# Mutating a minibinder against a Weeksellaceae SRPBCC protein

The site on this SRPBCC domain-containing protein from Weeksellaceae posed a mixed chemical problem. Its helices and strands presented aromatic and aliphatic side chains, while its loops were rich in acids and amides. A binder had to cover the greasy surface without leaving polar groups stripped of water and short of partners.

Target sequence: MKKLSFTEIIYAQPKYVHKVMLAPDSYRIWTKPFSETSDYKGDWSEGSTVYFTSENEHGTSGIISEIEENKIGESIKMRHIGMLKNGREIYEGPEIDSWKNAEESYKFDNVEGHTRLTCSVQIDENIDSETEMRHMWLNALRSLKEICED

Starting minibinder, 86 residues: SPMPFSPRFQLMLLLRGLAHRAGKNAERVRRVERALVERGSPRDPELRRELEEFVEELERKREEYGISEEDLEEIKSSVREFLESQ

Co-folded model of the target and the binder:
């Protein structure tokens, strides 16, 4: 798997950026570049499972992740352990085996009272387009910046 | 985060599942997977043509690919969502 990183400078305190990122209403807004129906179920606590979801006419698609770390205003780390296919949980097989245990992390650096947010993701180059991933992530982080600075 | 779950990613996962079930037709499915990896863009006319031709083939040969009508509709929906994406 390959690691990609995306960075955005946000003129807000790290703890506030962290709060906005995870809040249900703002989460649904800043993640729209990935899916119009992007949502999550879970509470983000360390060791918990979060279901990241998208809806279509056939049901719920999604990614099932374990939260490995959540330090308020400092970091979030998660590991992708499964997927949802039409609402069904899948933890092994051809649809997930190549990207199971991929990590996703967020680092919140305090830069003179503002935030340098770094998002890091592991991708499977045989499934993911690096160009599209960069486009979606940069648009999503720009949206998060706009929410935080409003 | 649902970032790995873009329309392209969702289509790739469906194709992976199909290739695993497709028996003798698996190589045809893997060719579509490679086209998605190599071209990537829903605006690429050759990728669009490849996906449209593949859907037509699935419609004609559904049982040879070992998929239900519901599976076919899921794949068609995923292709449409990808082609309509940014």

All structures and binding effects here were computed, not measured, and may be mistaken. Each variant was made from the best design so far, called the parent, and compared with it. Mutations always refer to the binder.

## M3P, F5Y and R8E

In the binder's N-terminal loop, M3 lay against target F34 and M133, and F5 against target S61, G62 and I63. R8, in helix 1, hydrogen-bonded to the target's I127 backbone beside D128 and E132.

Predicted binding was much weaker, and the variant could not be placed reliably. Glutamate near those acids plausibly caused repulsion, although either loop mutation could also have hurt.

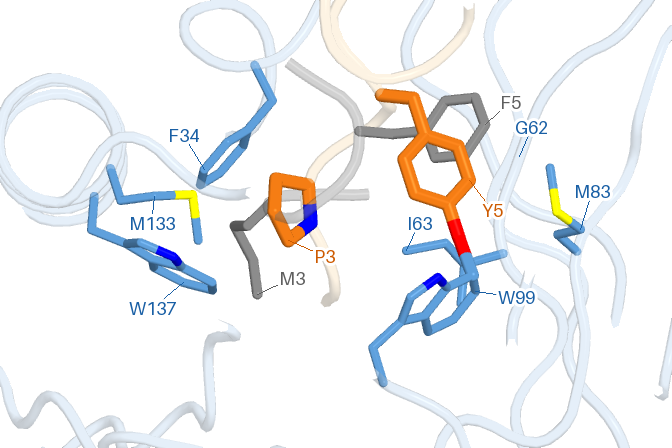
F5Y and M3P, with old side chains in gray, new ones in orange, and target residues including F34, I63 and M133 in blue. The close-ups each come from a single predicted structure, whose polar contacts are dashed; a bond that most other predictions lack is treated as absent in the text.

## E73R and R80I

Both mutations fell in helix 4, where E73 had no lasting target contact and R80 formed a salt bridge with target E57.

Predicted binding was essentially unchanged, so the parent stayed. Neither new residue engaged the target steadily. The salt bridge was perhaps worth little, as is common for ion pairs exposed to water.

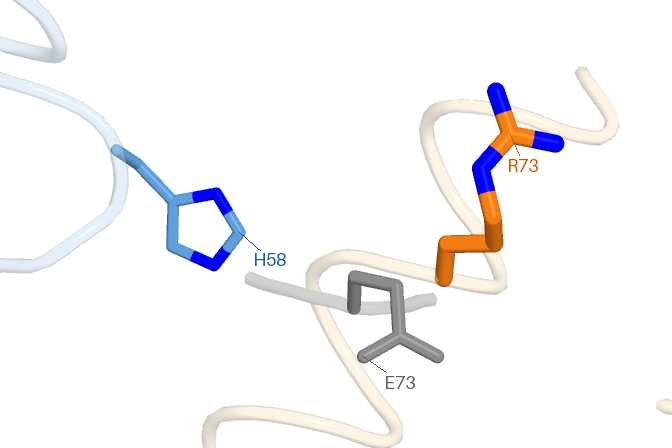
E73R with target H58.

## L13A and E74R

L13, in helix 1, rested on target M83 and W99, while E74, in helix 4, hydrogen-bonded to target N86.

This variant was a poorer predicted binder, with no dependable bound arrangement. Alanine probably left hydrophobic surface uncovered, but its effect could not be separated from the charge reversal.

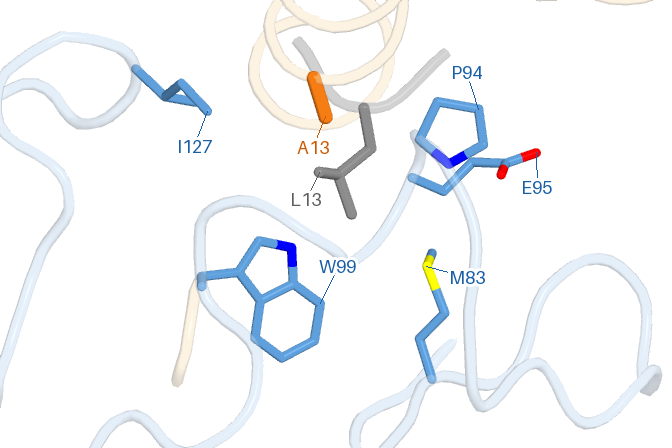
L13A among target M83, W99 and I127.

## S1I, R8Q and M12I

The terminal S1 grazed a largely aromatic target patch including Y27, F52 and W137. In helix 1, R8 bonded to the backbone of target I127, and M12 leaned on the same residue.

Together the mutations were expected to reduce affinity. The pose was too uncertain to show why, though losing arginine's reach and charge beside an acidic loop was one possibility.

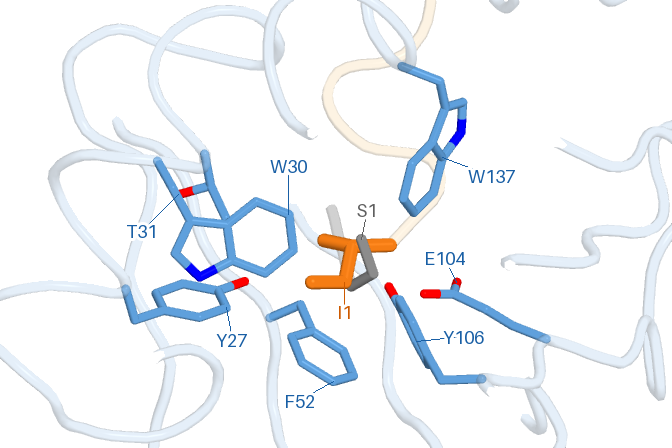
S1I with target Y27, F52, E104 and W137.

## M3P, E74R and Q86N

M3 contacted target F34 and M133, E74 bonded to target N86, and the C-terminal Q86 had no consistent partner.

The combination was predicted to impair binding severely and gave no trustworthy pose. Both variants containing M3P had now suffered large losses. Proline restricts the backbone and removes an amide hydrogen, making it a reasonable suspect, though it was never tested alone.

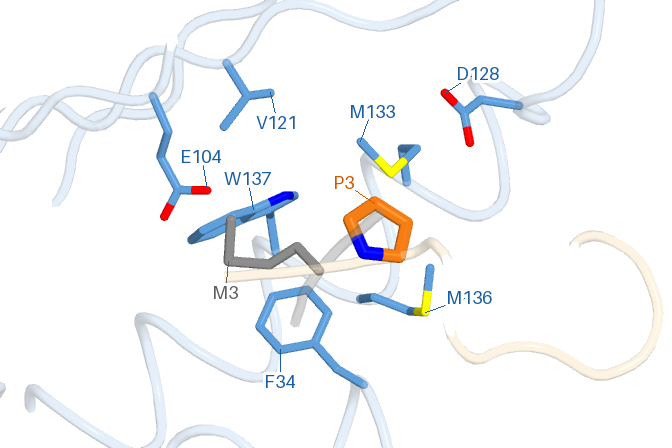
M3P near target F34, M133 and W137.

## S1N, P2L and M12Q

S1 skimmed the aromatic patch, P2 sat against target Y27 and F52, and M12 touched target I127.

Predicted binding was weaker. With no reliable geometry, contacts could not explain the loss or assign it to one mutation.

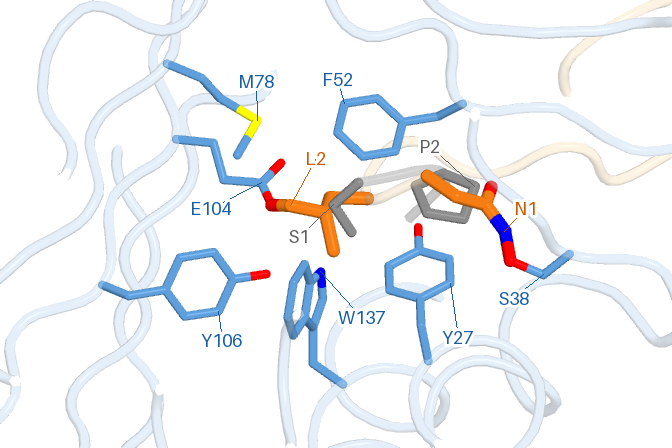
S1N and P2L with target Y27, F52 and E104.

## S1F and L13H

Phenylalanine replaced the loosely engaged S1, and histidine replaced the leucine lying on target M83 and W99.

The result was a poorer predicted binder whose placement remained unsettled. A polar imidazole may have suited that hydrophobic surface less well than leucine, or the terminal ring may have been hard to accommodate.

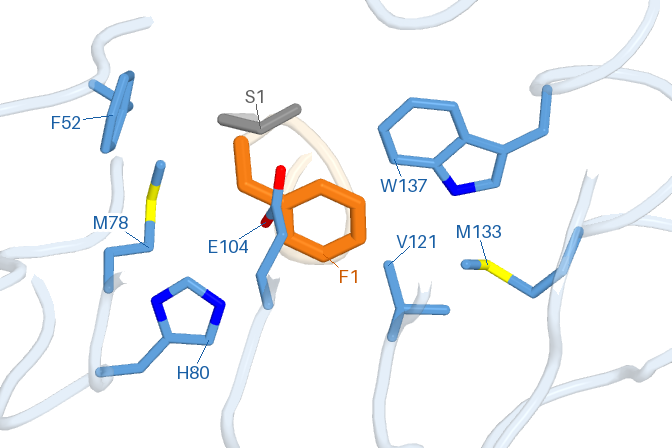
S1F among target F52, M78, H80 and W137.

## F5M

This single mutation exchanged the loop's aromatic ring, which covered target S61, G62 and I63, for a flexible thioether chain.

The modelled interface improved, and this variant became the parent. M5 lay along target F52, T53, S54 and G62. Binder P2 also left target F52 and gained W30, F34 and W137. Methionine probably followed the strand surface more easily than a rigid ring, letting the neighboring loop settle differently.

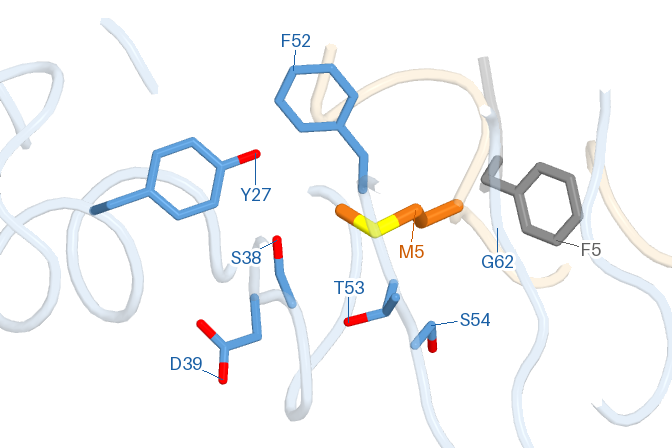
F5M with target F52, T53, S54 and G62.

## P7W and E73T

P7, in helix 1, only brushed target F34, and E73 made similarly faint contact with target H58.

Expected affinity stayed about level, and neither mutation was kept. W7 reached target N56, while T73 remained marginal. Elsewhere, binder M3 gained target V121, binder R8 lost target E132, and binder E81 approached the like-charged target E57. Small gains and costs may have cancelled.

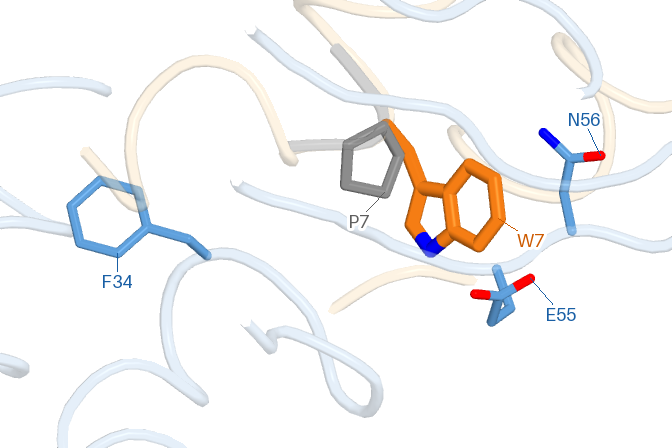
P7W with target F34, E55 and N56.

## M12I and S77T

M12 rested against target I127, and S77, in helix 4, hydrogen-bonded to target E57.

These conservative mutations were predicted to impair binding, and no clear pose emerged. Both added branching next to the backbone, which helices tend to disfavor, so either might have disturbed the local fit.

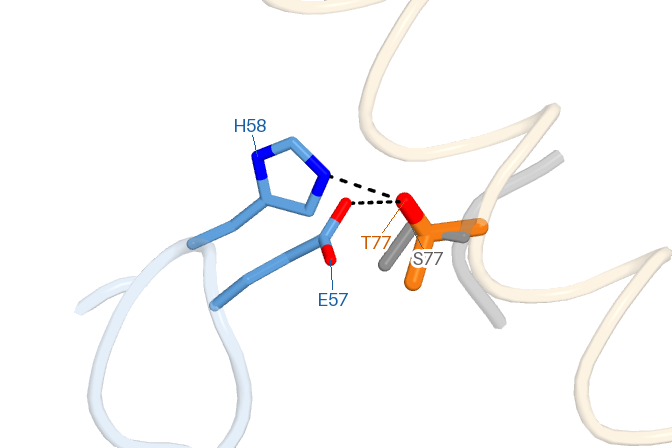
S77T beside target E57 and H58.

## R8A, L13F and R16P

All three positions lay in helix 1. R8 held the target's I127 backbone, L13 covered target M83 and W99, and R16 hydrogen-bonded to target S98 and formed a salt bridge with target D124.

Predicted binding was far weaker, without a credible bound model. Proline likely disrupted the helix, and removing both arginines sacrificed charges that complemented the acidic site. The bulkier F13 may have added strain.

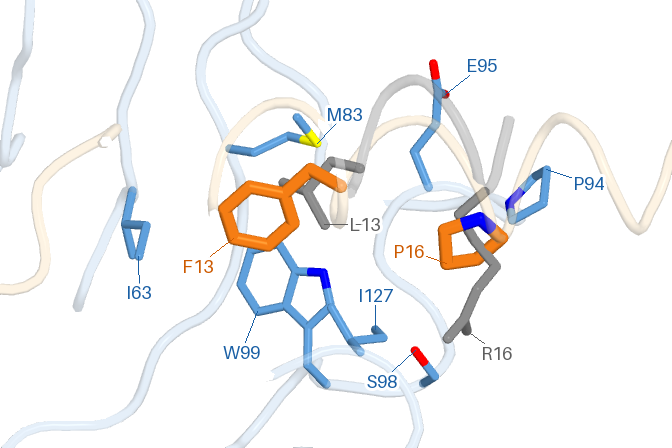
L13F and R16P with target M83, S98, W99 and I127.

## S1E and M5F

In the parent, S1 hydrogen-bonded to target E104, and M5 lay along target F52, T53, S54 and G62. M5F restored the starting residue.

The modelled interface deteriorated. E1 touched target Y27, T31 and F34, hydrogen-bonded to target S38, and made backbone hydrogen bonds with target E104 and Y106. F5 kept methionine's partners and added target I63, but binder P2 gave up target W30, F34 and W137 for F52. That reversal fitted the earlier preference for methionine, although placing an acid near target E104 may also have been costly.

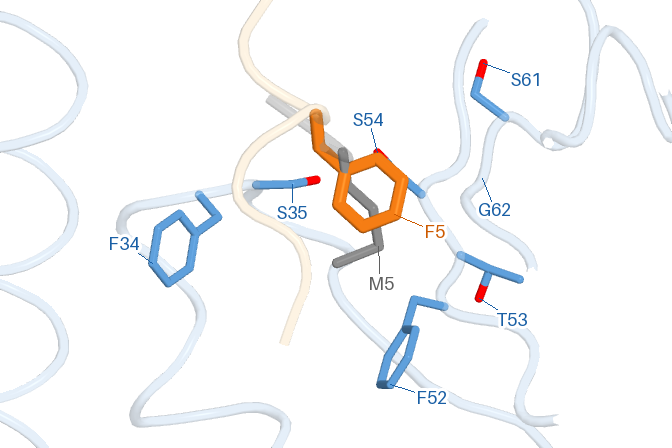
M5F with target F52, T53, S54 and G62.

## M3H and Q10Y

M3 nestled against target F34, M133 and W137, while Q10, in helix 1, hydrogen-bonded to target S61.

This variant was a much better predicted binder, and both mutations were carried forward. H3 retained methionine's partners and added target V121, and Y10 spanned target S61, M83 and K85. Binder F9 gained target I63, although the links from binder R16 to target D124 and binder E74 to target N86 disappeared. Broader packing by the new rings probably outweighed those losses, but neither mutation could be credited alone.

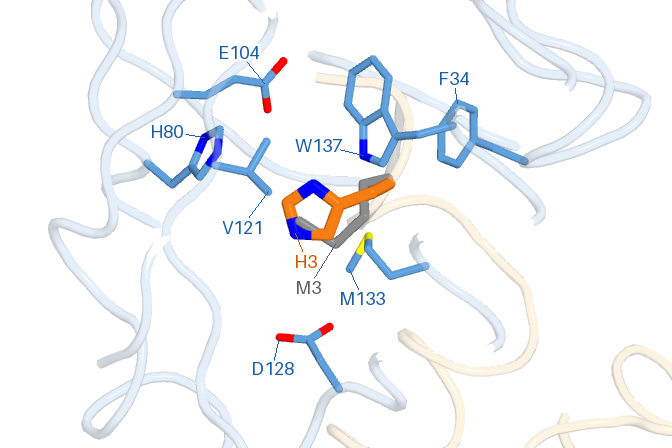
M3H among target F34, V121, M133 and W137.

## S1G, M5Q and R80E

S1 bonded to target E104, M5 covered target strand residues including F52 and I63, and R80 paired with target E57.

The set was expected to reduce affinity and was dropped. G1 kept a backbone hydrogen bond with target E104. Q5 hydrogen-bonded to target S61 but no longer touched F52 or I63, and E80 had no stable partner. Lost hydrophobic contact or an acid near target E57 could have explained the decline.

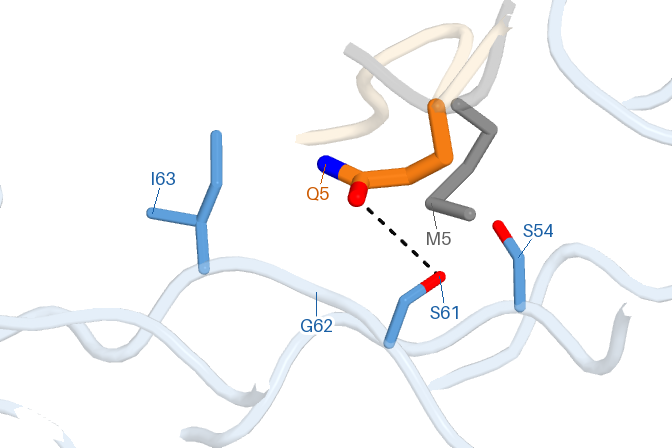
M5Q with target S54, S61, G62 and I63, the old binder overlaid on the new pose.

## P2V, P4A and M12Q

In the N-terminal loop, P2 contacted target W30, T31, F34 and W137, and P4 touched target I63. M12 still leaned on target I127.

Predicted binding was stronger, making this variant the parent. The loop rearranged: V2 met target I63, H80 and W99, while A4 faced target F34. Q12 stayed on target I127. Binder R8 gained a salt bridge with target E132, and binder R16 a hydrogen bond to the target's N126 backbone. Removing the prolines may have freed the loop to fit better, though no mutation was isolated.

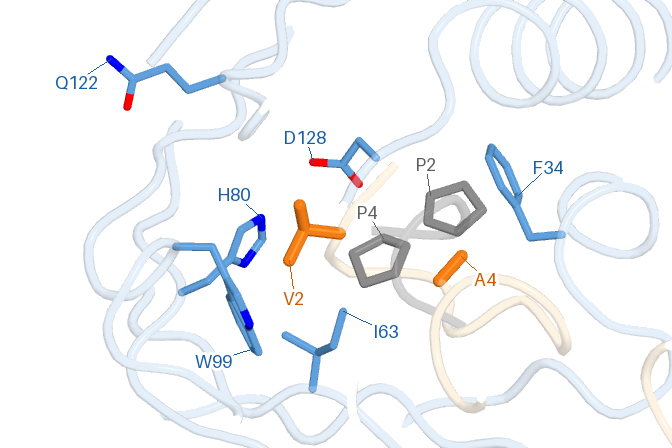
P2V and P4A with target F34, I63, H80 and W99, the old binder overlaid on the new pose.

## M5F and L13F

M5 now touched target G62 and I63 and made a backbone hydrogen bond with target S54. L13 sat among target M83, W99 and I127.

The double mutant was a far poorer predicted binder and could not be positioned with confidence, so the parent stood. Both mutations had appeared in earlier losses, suggesting that rigid rings fitted these positions less well than the nonaromatic chains.

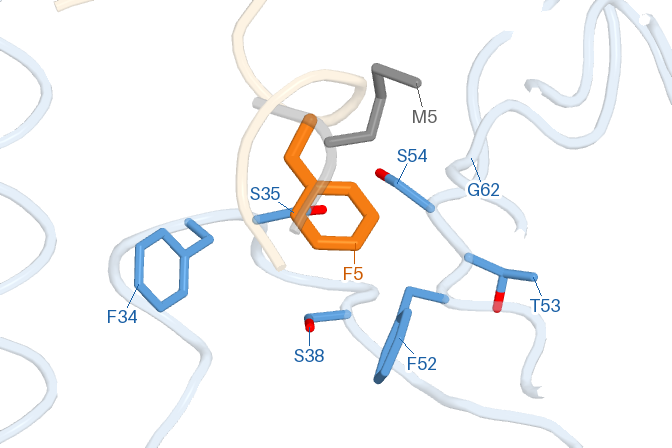
M5F with target F34, F52, S54 and G62.

## The final design and what the target favored

The best design carried P2V, M3H, P4A, F5M, Q10Y and M12Q. It was a much better predicted binder than the start, with a confidently modelled interface.

Final sequence: SVHAMSPRFYLQLLLRGLAHRAGKNAERVRRVERALVERGSPRDPELRRELEEFVEELERKREEYGISEEDLEEIKSSVREFLESQ

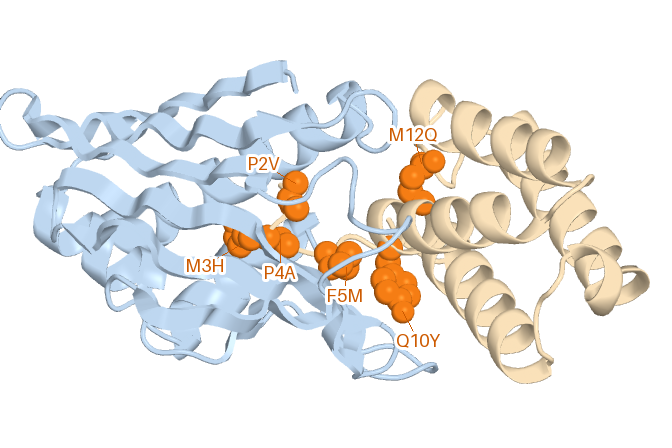
The final complex, with the target in pale blue, the binder in pale orange and side chains that differ from the start as orange spheres.

The predictions favored an interface carried by the binder's N-terminal loop and helix 1. In the loop, polar S1 and H3 hydrogen-bonded to target E104, compact V2 and A4 met hydrophobic surface, and flexible M5 followed the target strands. Only the preference for methionine over phenylalanine at position 5 rested on a single mutation.

In helix 1, the favored pattern was an aromatic Y10 across target S61, M83 and K85, an aliphatic L13 against target M83 and W99, and arginines at 8 and 16 bonding to the backbone of the acidic target loop around I127. Binder F9 and Q12 also rested on that loop. Helix 4 added polar contacts around target E57 and H58, although the salt bridge from binder R80 appeared dispensable.

The mutations to avoid, all judged in combinations, were proline at binder position 3 or 16, an aromatic or amide side chain at 5, isoleucine at 12, arginine at 74, threonine at 77, and the tested replacements of S1, R8 and L13.